Student: The starting design is a nanobody against a DKNYY domain-containing protein from Elizabethkingia anophelis.

Target: MMHQTFYFSDGSSADGTTQISSGYAKDKHQVYCYDHTGKVKILKGADPKTFVSCNNGKFAKDSRYIYYYFHQIKKADPKTWKLLDLEEGYSCDAKHAFRFKTCLKNTDIATLSIYEFTDKEGYTTKFLKDKNGLFDLDGTRITEDKLKKDYA

Nanobody: QVQLVESGGGLVQAGGSLRLSCAVSGRSLSGYNMGWFRQAPGKEREFVATILPAIDETLYADSVKGRFTISRDTAKNMVFLQMNSLKIEDTALYYCAVGSPDIIVNIIGAERYQYWGQGTQVTVSS

This is the structural model for those sequences.
Amino acid sequence: MMHQTFYFSDGSSADGTTQISSGYAKDKHQVYCYDHTGKVKILKGADPKTFVSCNNGKFAKDSRYIYYYFHQIKKADPKTWKLLDLEEGYSCDAKHAFRFKTCLKNTDIATLSIYEFTDKEGYTTKFLKDKNGLFDLDGTRITEDKLKKDYA
Amino acid sequence: QVQLVESGGGLVQAGGSLRLSCAVSGRSLSGYNMGWFRQAPGKEREFVATILPAIDETLYADSVKGRFTISRDTAKNMVFLQMNSLKIEDTALYYCAVGSPDIIVNIIGAERYQYWGQGTQVTVSS
Repeated sequence: MMHQTFYFSDGSSADGTTQISSGYAKDKHQVYCYDHTGKVKILKGADPKTFVSCNNGKFAKDSRYIYYYFHQIKKADPKTWKLLDLEEGYSCDAKHAFRFKTCLKNTDIATLSIYEFTDKEGYTTKFLKDKNGLFDLDGTRITEDKLKKDYA
Repeated sequence: QVQLVESGGGLVQAGGSLRLSCAVSGRSLSGYNMGWFRQAPGKEREFVATILPAIDETLYADSVKGRFTISRDTAKNMVFLQMNSLKIEDTALYYCAVGSPDIIVNIIGAERYQYWGQGTQVTVSS
């Protein structure tokens, strides 16, 4: 069994056997991650020299890619990428918006904002919105009227 | 604050079906892992199924694959377990569980889930 070096939120490492709940580890040659079943996989395409964990292991990046756990966030540009909401997984770069690992199609980044809806019981849900309307939590477009009906 | 209420348990003959429901209140489930565990008398609580919406994945214990289906209604904060082709070995107290979206690694462990319901009994007879 290969021993792994694990990383914390700032990309620092612990040699040897330290258990890391973030799911990342690296050596000089590879970055490793645990998948949702607990199996260790090589994080393909990751550069261990520039790889850093973000937000205590939920997101990570290297010089070329953004990662959400063991997935590359396709189309995300690490040079302009920023997190918008950690709990709901909202992020964007100069061209695209994302929820967790999924690229939201046809977003207008210049008008992007978070829309909050609070129901009668005081329960608040956060949605992405641009000039063309709202996105439901599954990433599809939704009208404000339907959203208020569904989340009432 | 967060409350989970299971329902739909009962007595059913082997080969039959049941549908369990879990109503979750007190917070949105949009990124949370939602799962089902079960515990037979004298045994440890064991993993059954989970939904990881943040990575768009589901996971099933090998013993229930092909027979059980987990699903959710995010707008209503509900999670469901459809159980088909039930076996006597499926007899257990079934728990709904909710886990932080910060943890998607090795999600079969009960320690990965912070909120638990009281359970609903499923009894399968011959």

How does it sit?

Tutor: All structures and binding effects here are computed, not measured. Numbering is sequential along each chain, not antibody-style. CDR1 touches the target's Tyr123 and Leu137, while CDR2 lies against its His36, Tyr68 and Phe100. CDR3 forms a salt bridge to target Lys58 and backbone hydrogen bonds to His36.

Student: What about serine in place of Gly26, histidine in place of Leu52 and glutamate in place of Asn106? Gly26 has no lasting contact, Leu52 touches target His36, and Asn106 bonds to its backbone.

Tutor: Predicted affinity decreases, and no reliable pose emerges to show which mutation is responsible. The baseline stays.

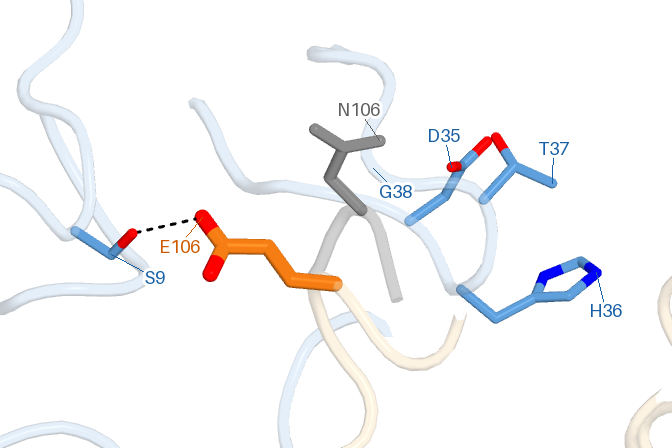
Glutamate in place of Asn106 near target His36, with old side chains gray, new ones orange and target residues blue. The close-ups each come from a single predicted structure, whose polar contacts are dashed; the description keeps to bonds found in a majority of the models.

Student: Take glutamine in place of Ile55 and Ile107, and tyrosine in place of Ile103. Ile55 meets target His36, Tyr68, Phe70 and His71, Ile107 bonds to His36's backbone, and Ile103 grazes Tyr69.

Tutor: This is predicted to diminish binding. The pose is uncertain, so lost hydrophobic packing is only a guess.

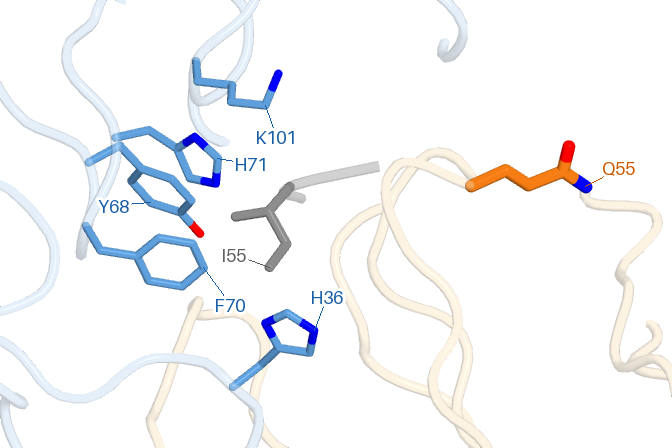
Glutamine in place of Ile55, overlaid on the baseline pose near target Tyr68 and Phe70.

Student: And tryptophan in place of Ala54, which touches target Tyr68 and Phe100, with lysine in place of Leu59, which touches His36 and Thr37?

Tutor: The pair is computed to be unfavorable, with no dependable pose. Tryptophan may be too bulky, but it isn't tested alone.

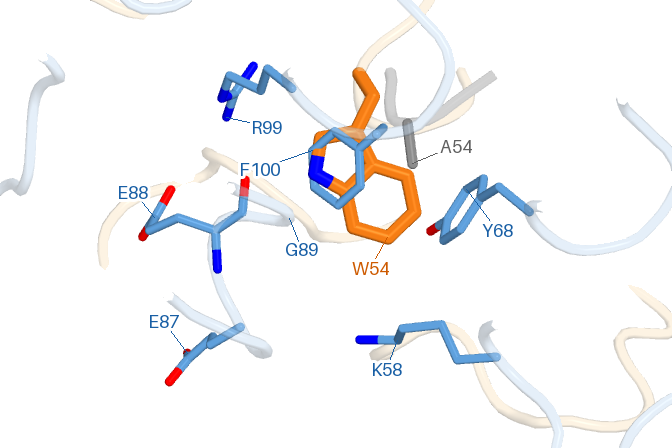
Tryptophan in place of Ala54, overlaid on the baseline pose near target Tyr68 and Phe100.

Student: How about asparagine in place of Glu57 and valine in place of Leu59, both neighbors of target His36?

Tutor: They are predicted to be harmful together. The binder's placement is too uncertain to say why.

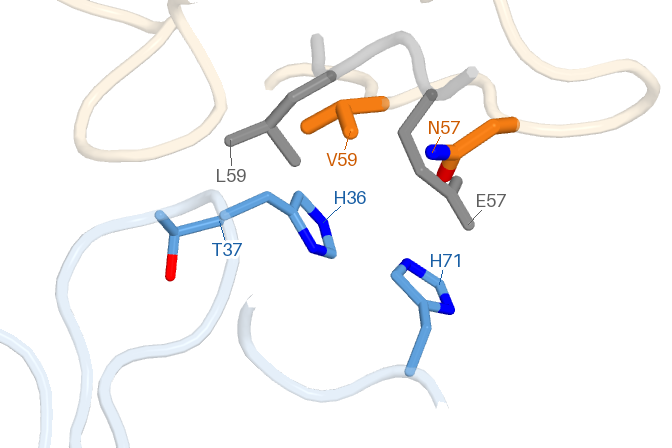
Asparagine in place of Glu57 and valine in place of Leu59 near target His36 and Thr37.

Student: Suppose we put valine in place of Glu57, and glutamate in place of Gly31, which brushes target Arg99?

Tutor: Predicted affinity decreases, again without a trustworthy pose. Both designs that change Glu57 lose ground, but each carries another mutation.

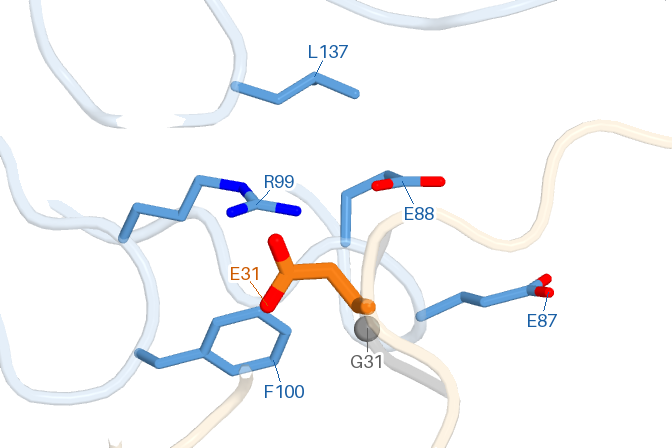
Glutamate in place of Gly31, overlaid on the baseline pose near target Glu87 and Arg99.

Student: What of glutamate in place of Leu52, beside target His36, and threonine in place of Ile55, on the aromatic patch?

Tutor: Predicted binding is about unchanged, so the baseline stays. In a shifted pose, Glu52 pairs with target Lys58 and hydrogen-bonds to Tyr68, while Thr55 touches Lys101. The binder's Asp102 loses its own bridge to Lys58, so gains probably offset losses.

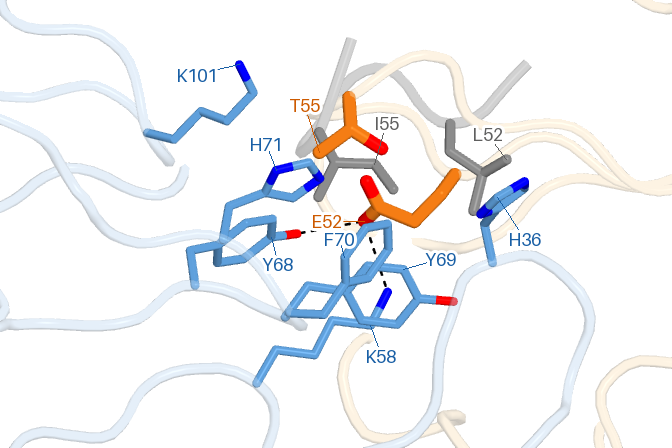
Glutamate in place of Leu52 and threonine in place of Ile55 near target Lys58, Tyr68 and Lys101.

Student: Consider leucine in place of Ser28 and Pro101, with proline in place of Ala54. Ser28 has no stable contact, Pro101 skims target Tyr68 and Glu87, and Ala54 touches Tyr68 and Phe100.

Tutor: That is computed to be unfavorable, and no convincing pose results. Moving prolines might reshape the loops.

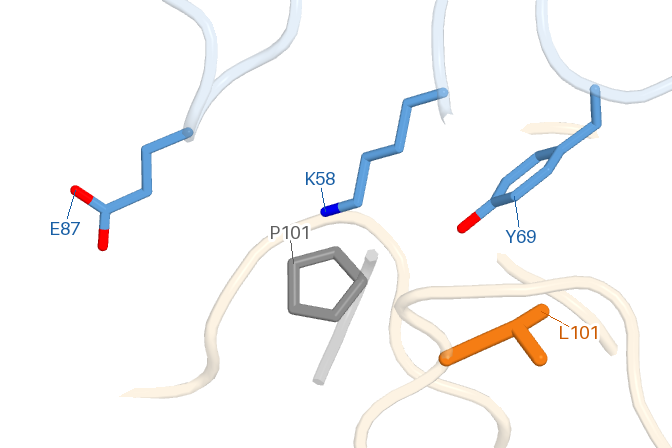
Leucine in place of Pro101 near target Lys58, Tyr69 and Glu87.

Student: And asparagine in place of Ser28, with lysine in place of Ser30, which touches target Leu137?

Tutor: This is predicted to boost binding greatly, and becomes the baseline. Asn28 hydrogen-bonds to target Asp150's backbone and rests against Tyr151, while Lys30 forms a salt bridge with Asp136. The pose shifts, adding hydrogen bonds from binder Tyr32 to target Tyr123 and from Ala54 to target Lys101. The pair probably anchors CDR1 on this acidic patch.

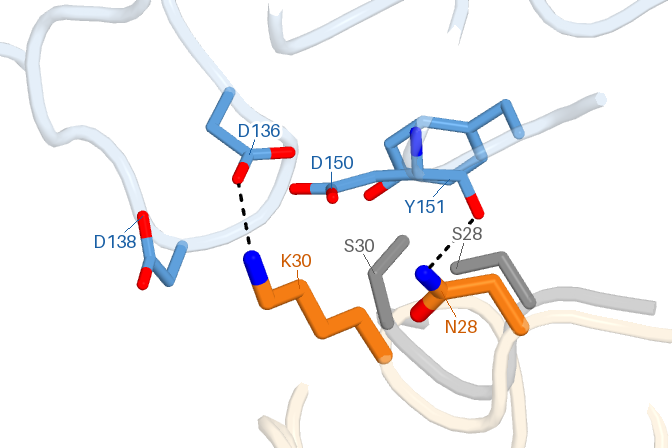
Asparagine in place of Ser28 and lysine in place of Ser30 near target Asp136 and Asp150, with the old binder overlaid on the new pose.

Student: What about serine in place of Ala54, which now touches target Phe100 and bonds to Lys101's backbone?

Tutor: It is predicted to be harmless, but isn't kept. Serine touches target Tyr68 and Phe100 without that backbone bond, so another small residue apparently fits.

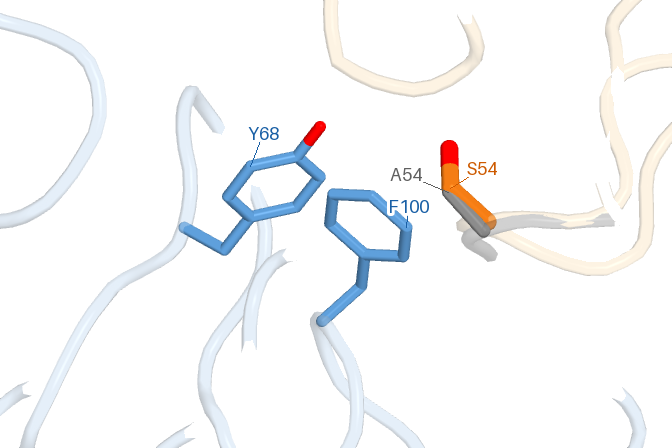
Serine in place of Ala54 near target Tyr68 and Phe100.

Student: Take phenylalanine in place of Asn28, lysine in place of Tyr32 and aspartate in place of Asn106. They replace residues bonded to target Asp150, Tyr123, and Asp35 and His36, respectively.

Tutor: Predicted affinity decreases. Lys32 still bonds to target Tyr123, but Phe28 finds no lasting partner and Asp106 keeps only the His36 bond. Either loss could contribute.

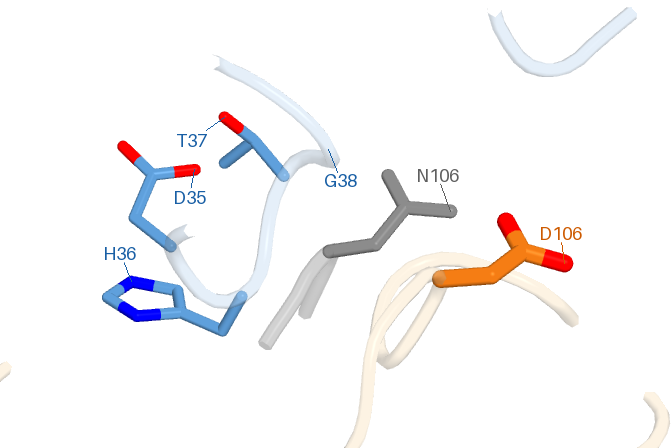
Aspartate in place of Asn106 near target Asp35 and His36.

Student: How about serine in place of Asp102, tyrosine in place of Ile104 and leucine in place of Ile107? Asp102 bridges to target Lys58, Ile104 meets Tyr68, Tyr69 and Phe70, and Ile107 bonds to His36.

Tutor: They are predicted to diminish binding sharply. Ser102 bonds to target Glu87's backbone, while Tyr104 and Leu107 make only glancing contacts. Losing the salt bridge, aromatic packing and His36 bond together probably loosens CDR3.

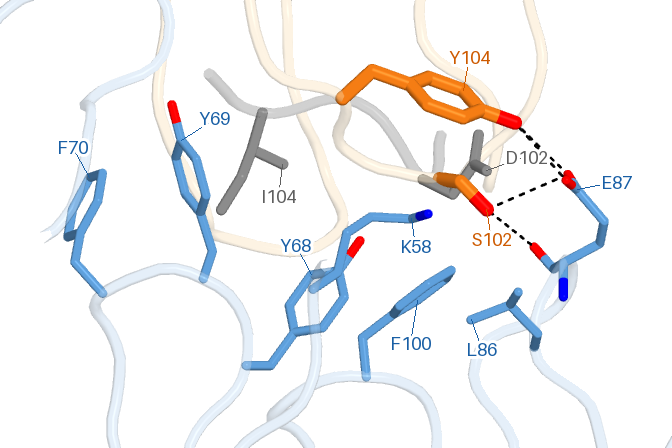
Serine in place of Asp102 and tyrosine in place of Ile104 near target Lys58, Tyr68 and Glu87.

Student: And serine in place of Asn28, bonded to target Asp150, with glutamine in place of Lys30, paired with Asp136?

Tutor: The pair is computed to be strongly unfavorable. Ser28 keeps target Tyr151 but loses Asp150, and Gln30 hydrogen-bonds to Asp136 and Asp138. Binder Tyr32 also releases target Tyr123. Neutral bonds, even with a new bridge from binder Arg72 to Asp138, seem a poor substitute.

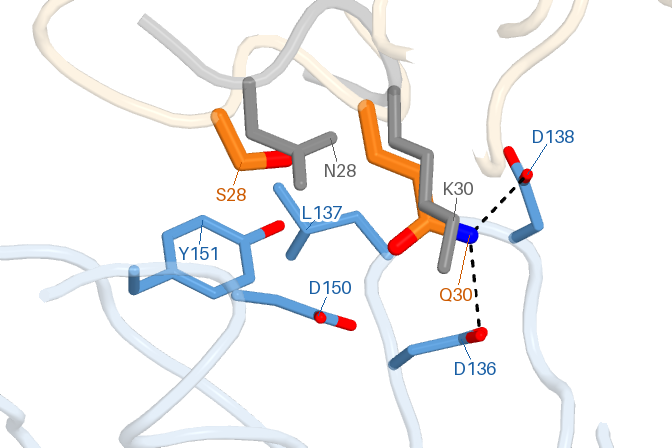
Serine in place of Asn28 and glutamine in place of Lys30 near target Asp136, Asp138 and Tyr151.

Student: What of valine in place of Leu59, beside target His36, and arginine in place of Asn106, bonded to Asp35 and His36?

Tutor: Predicted affinity holds about steady, and neither is kept. Val59 still touches target His36. Arg106 preserves the backbone bonds and adds a salt bridge to Asp10, to no evident benefit.

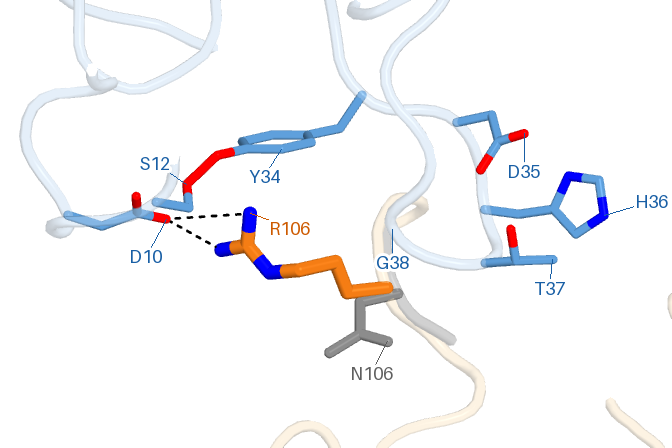
Arginine in place of Asn106 near target Asp10, Asp35 and His36.

Student: Suppose we put alanine in place of Pro101, which rests against target Phe100?

Tutor: This is predicted to be helpful and joins the baseline. Alanine only grazes target Tyr68 and Phe100, while binder Lys30 gains contact with Leu137. The contacts hardly explain the improvement; perhaps a small, less rigid residue lets CDR3 settle.

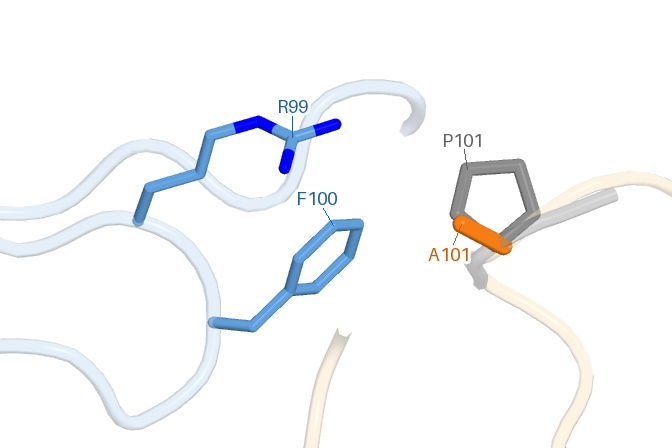
Alanine in place of Pro101 near target Arg99 and Phe100.

Student: And arginine in place of Gly109, which has no lasting target contact?

Tutor: It is computed to be neutral, so the baseline stays. Arginine finds no stable partner either.

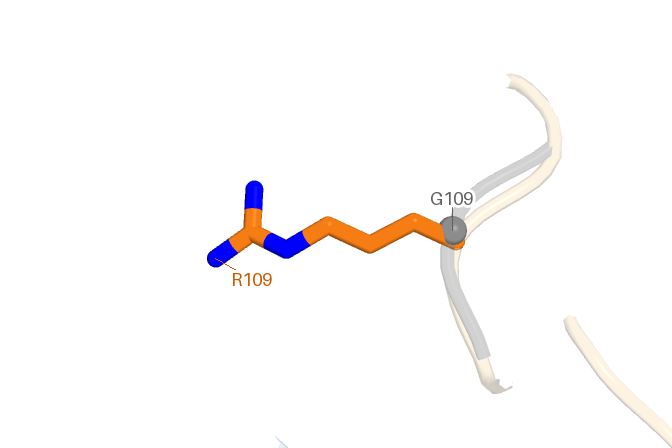
Arginine in place of Gly109, with no target residue close enough to draw.

Student: What about tyrosine in place of Arg27, which lies against target Tyr123?

Tutor: Predicted affinity decreases steeply. Tyrosine loses that contact, and binder Tyr32 loses its hydrogen bond to Tyr123. Arginine may stack on the ring and help position CDR1.

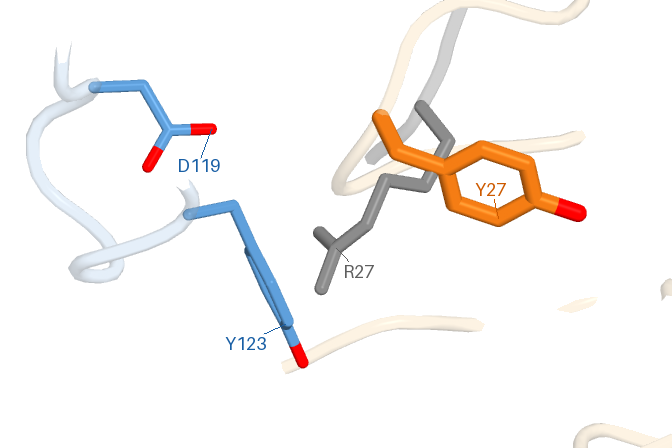
Tyrosine in place of Arg27 near target Asp119 and Tyr123.

Student: Take valine in place of Ile55 and Gly99, with arginine in place of Gly109. Ile55 touches target Tyr68, Phe70, His71 and Lys101; neither glycine has a lasting contact.

Tutor: The combination is predicted to boost binding and is kept. Val55 gives up target Phe70 but gains a backbone hydrogen bond to Lys101, and binder Glu57 reaches His71. Val99 and Arg109 have no stable target contacts. Since Arg109 alone looks neutral, a closer fit at 55 or loop shaping at 99 seems likelier.

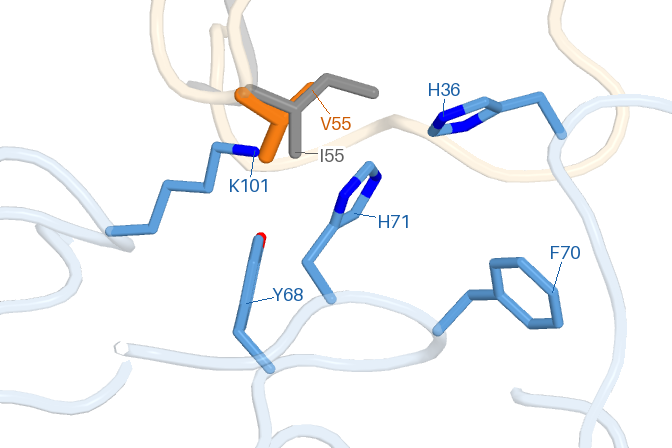
Valine in place of Ile55 near target Tyr68, His71 and Lys101.

Student: Which design is best overall?

Tutor: That one, carrying Asn28, Lys30, Val55, Val99, Ala101 and Arg109. Its modelled interface is confident, and its predicted binding far exceeds the starting design's.

Final sequence: QVQLVESGGGLVQAGGSLRLSCAVSGRNLKGYNMGWFRQAPGKEREFVATILPAVDETLYADSVKGRFTISRDTAKNMVFLQMNSLKIEDTALYYCAVVSADIIVNIIRAERYQYWGQGTQVTVSS

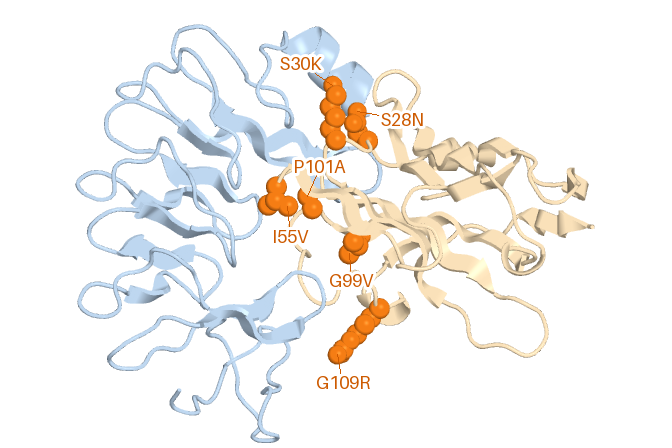
The final complex, with the target pale blue, the binder pale orange and side chains that differ from the start as orange spheres.

Student: So what does this target want?

Tutor: In CDR1, the predictions favor arginine at 27 against target Tyr123, with Tyr32 bonding alongside. They favor asparagine at 28 for target Asp150's backbone, paired with a positive charge at 30 for Asp136 and Asp138.

In CDR2, they favor a small residue at 54 and a compact hydrophobic one at 55 against the target's aromatic patch. In CDR3, they favor alanine at 101, an acid at 102 for target Lys58, aliphatic residues at 104 and 105 against Tyr69, and backbone bonds from 106 and 107 to His36.

They argue against tyrosine at 27. Less certainly, since the mutations come in groups, they discourage serine or bulky hydrophobic residues at 28, removing the charge at 30 or 102, and bulk at 54 or 104.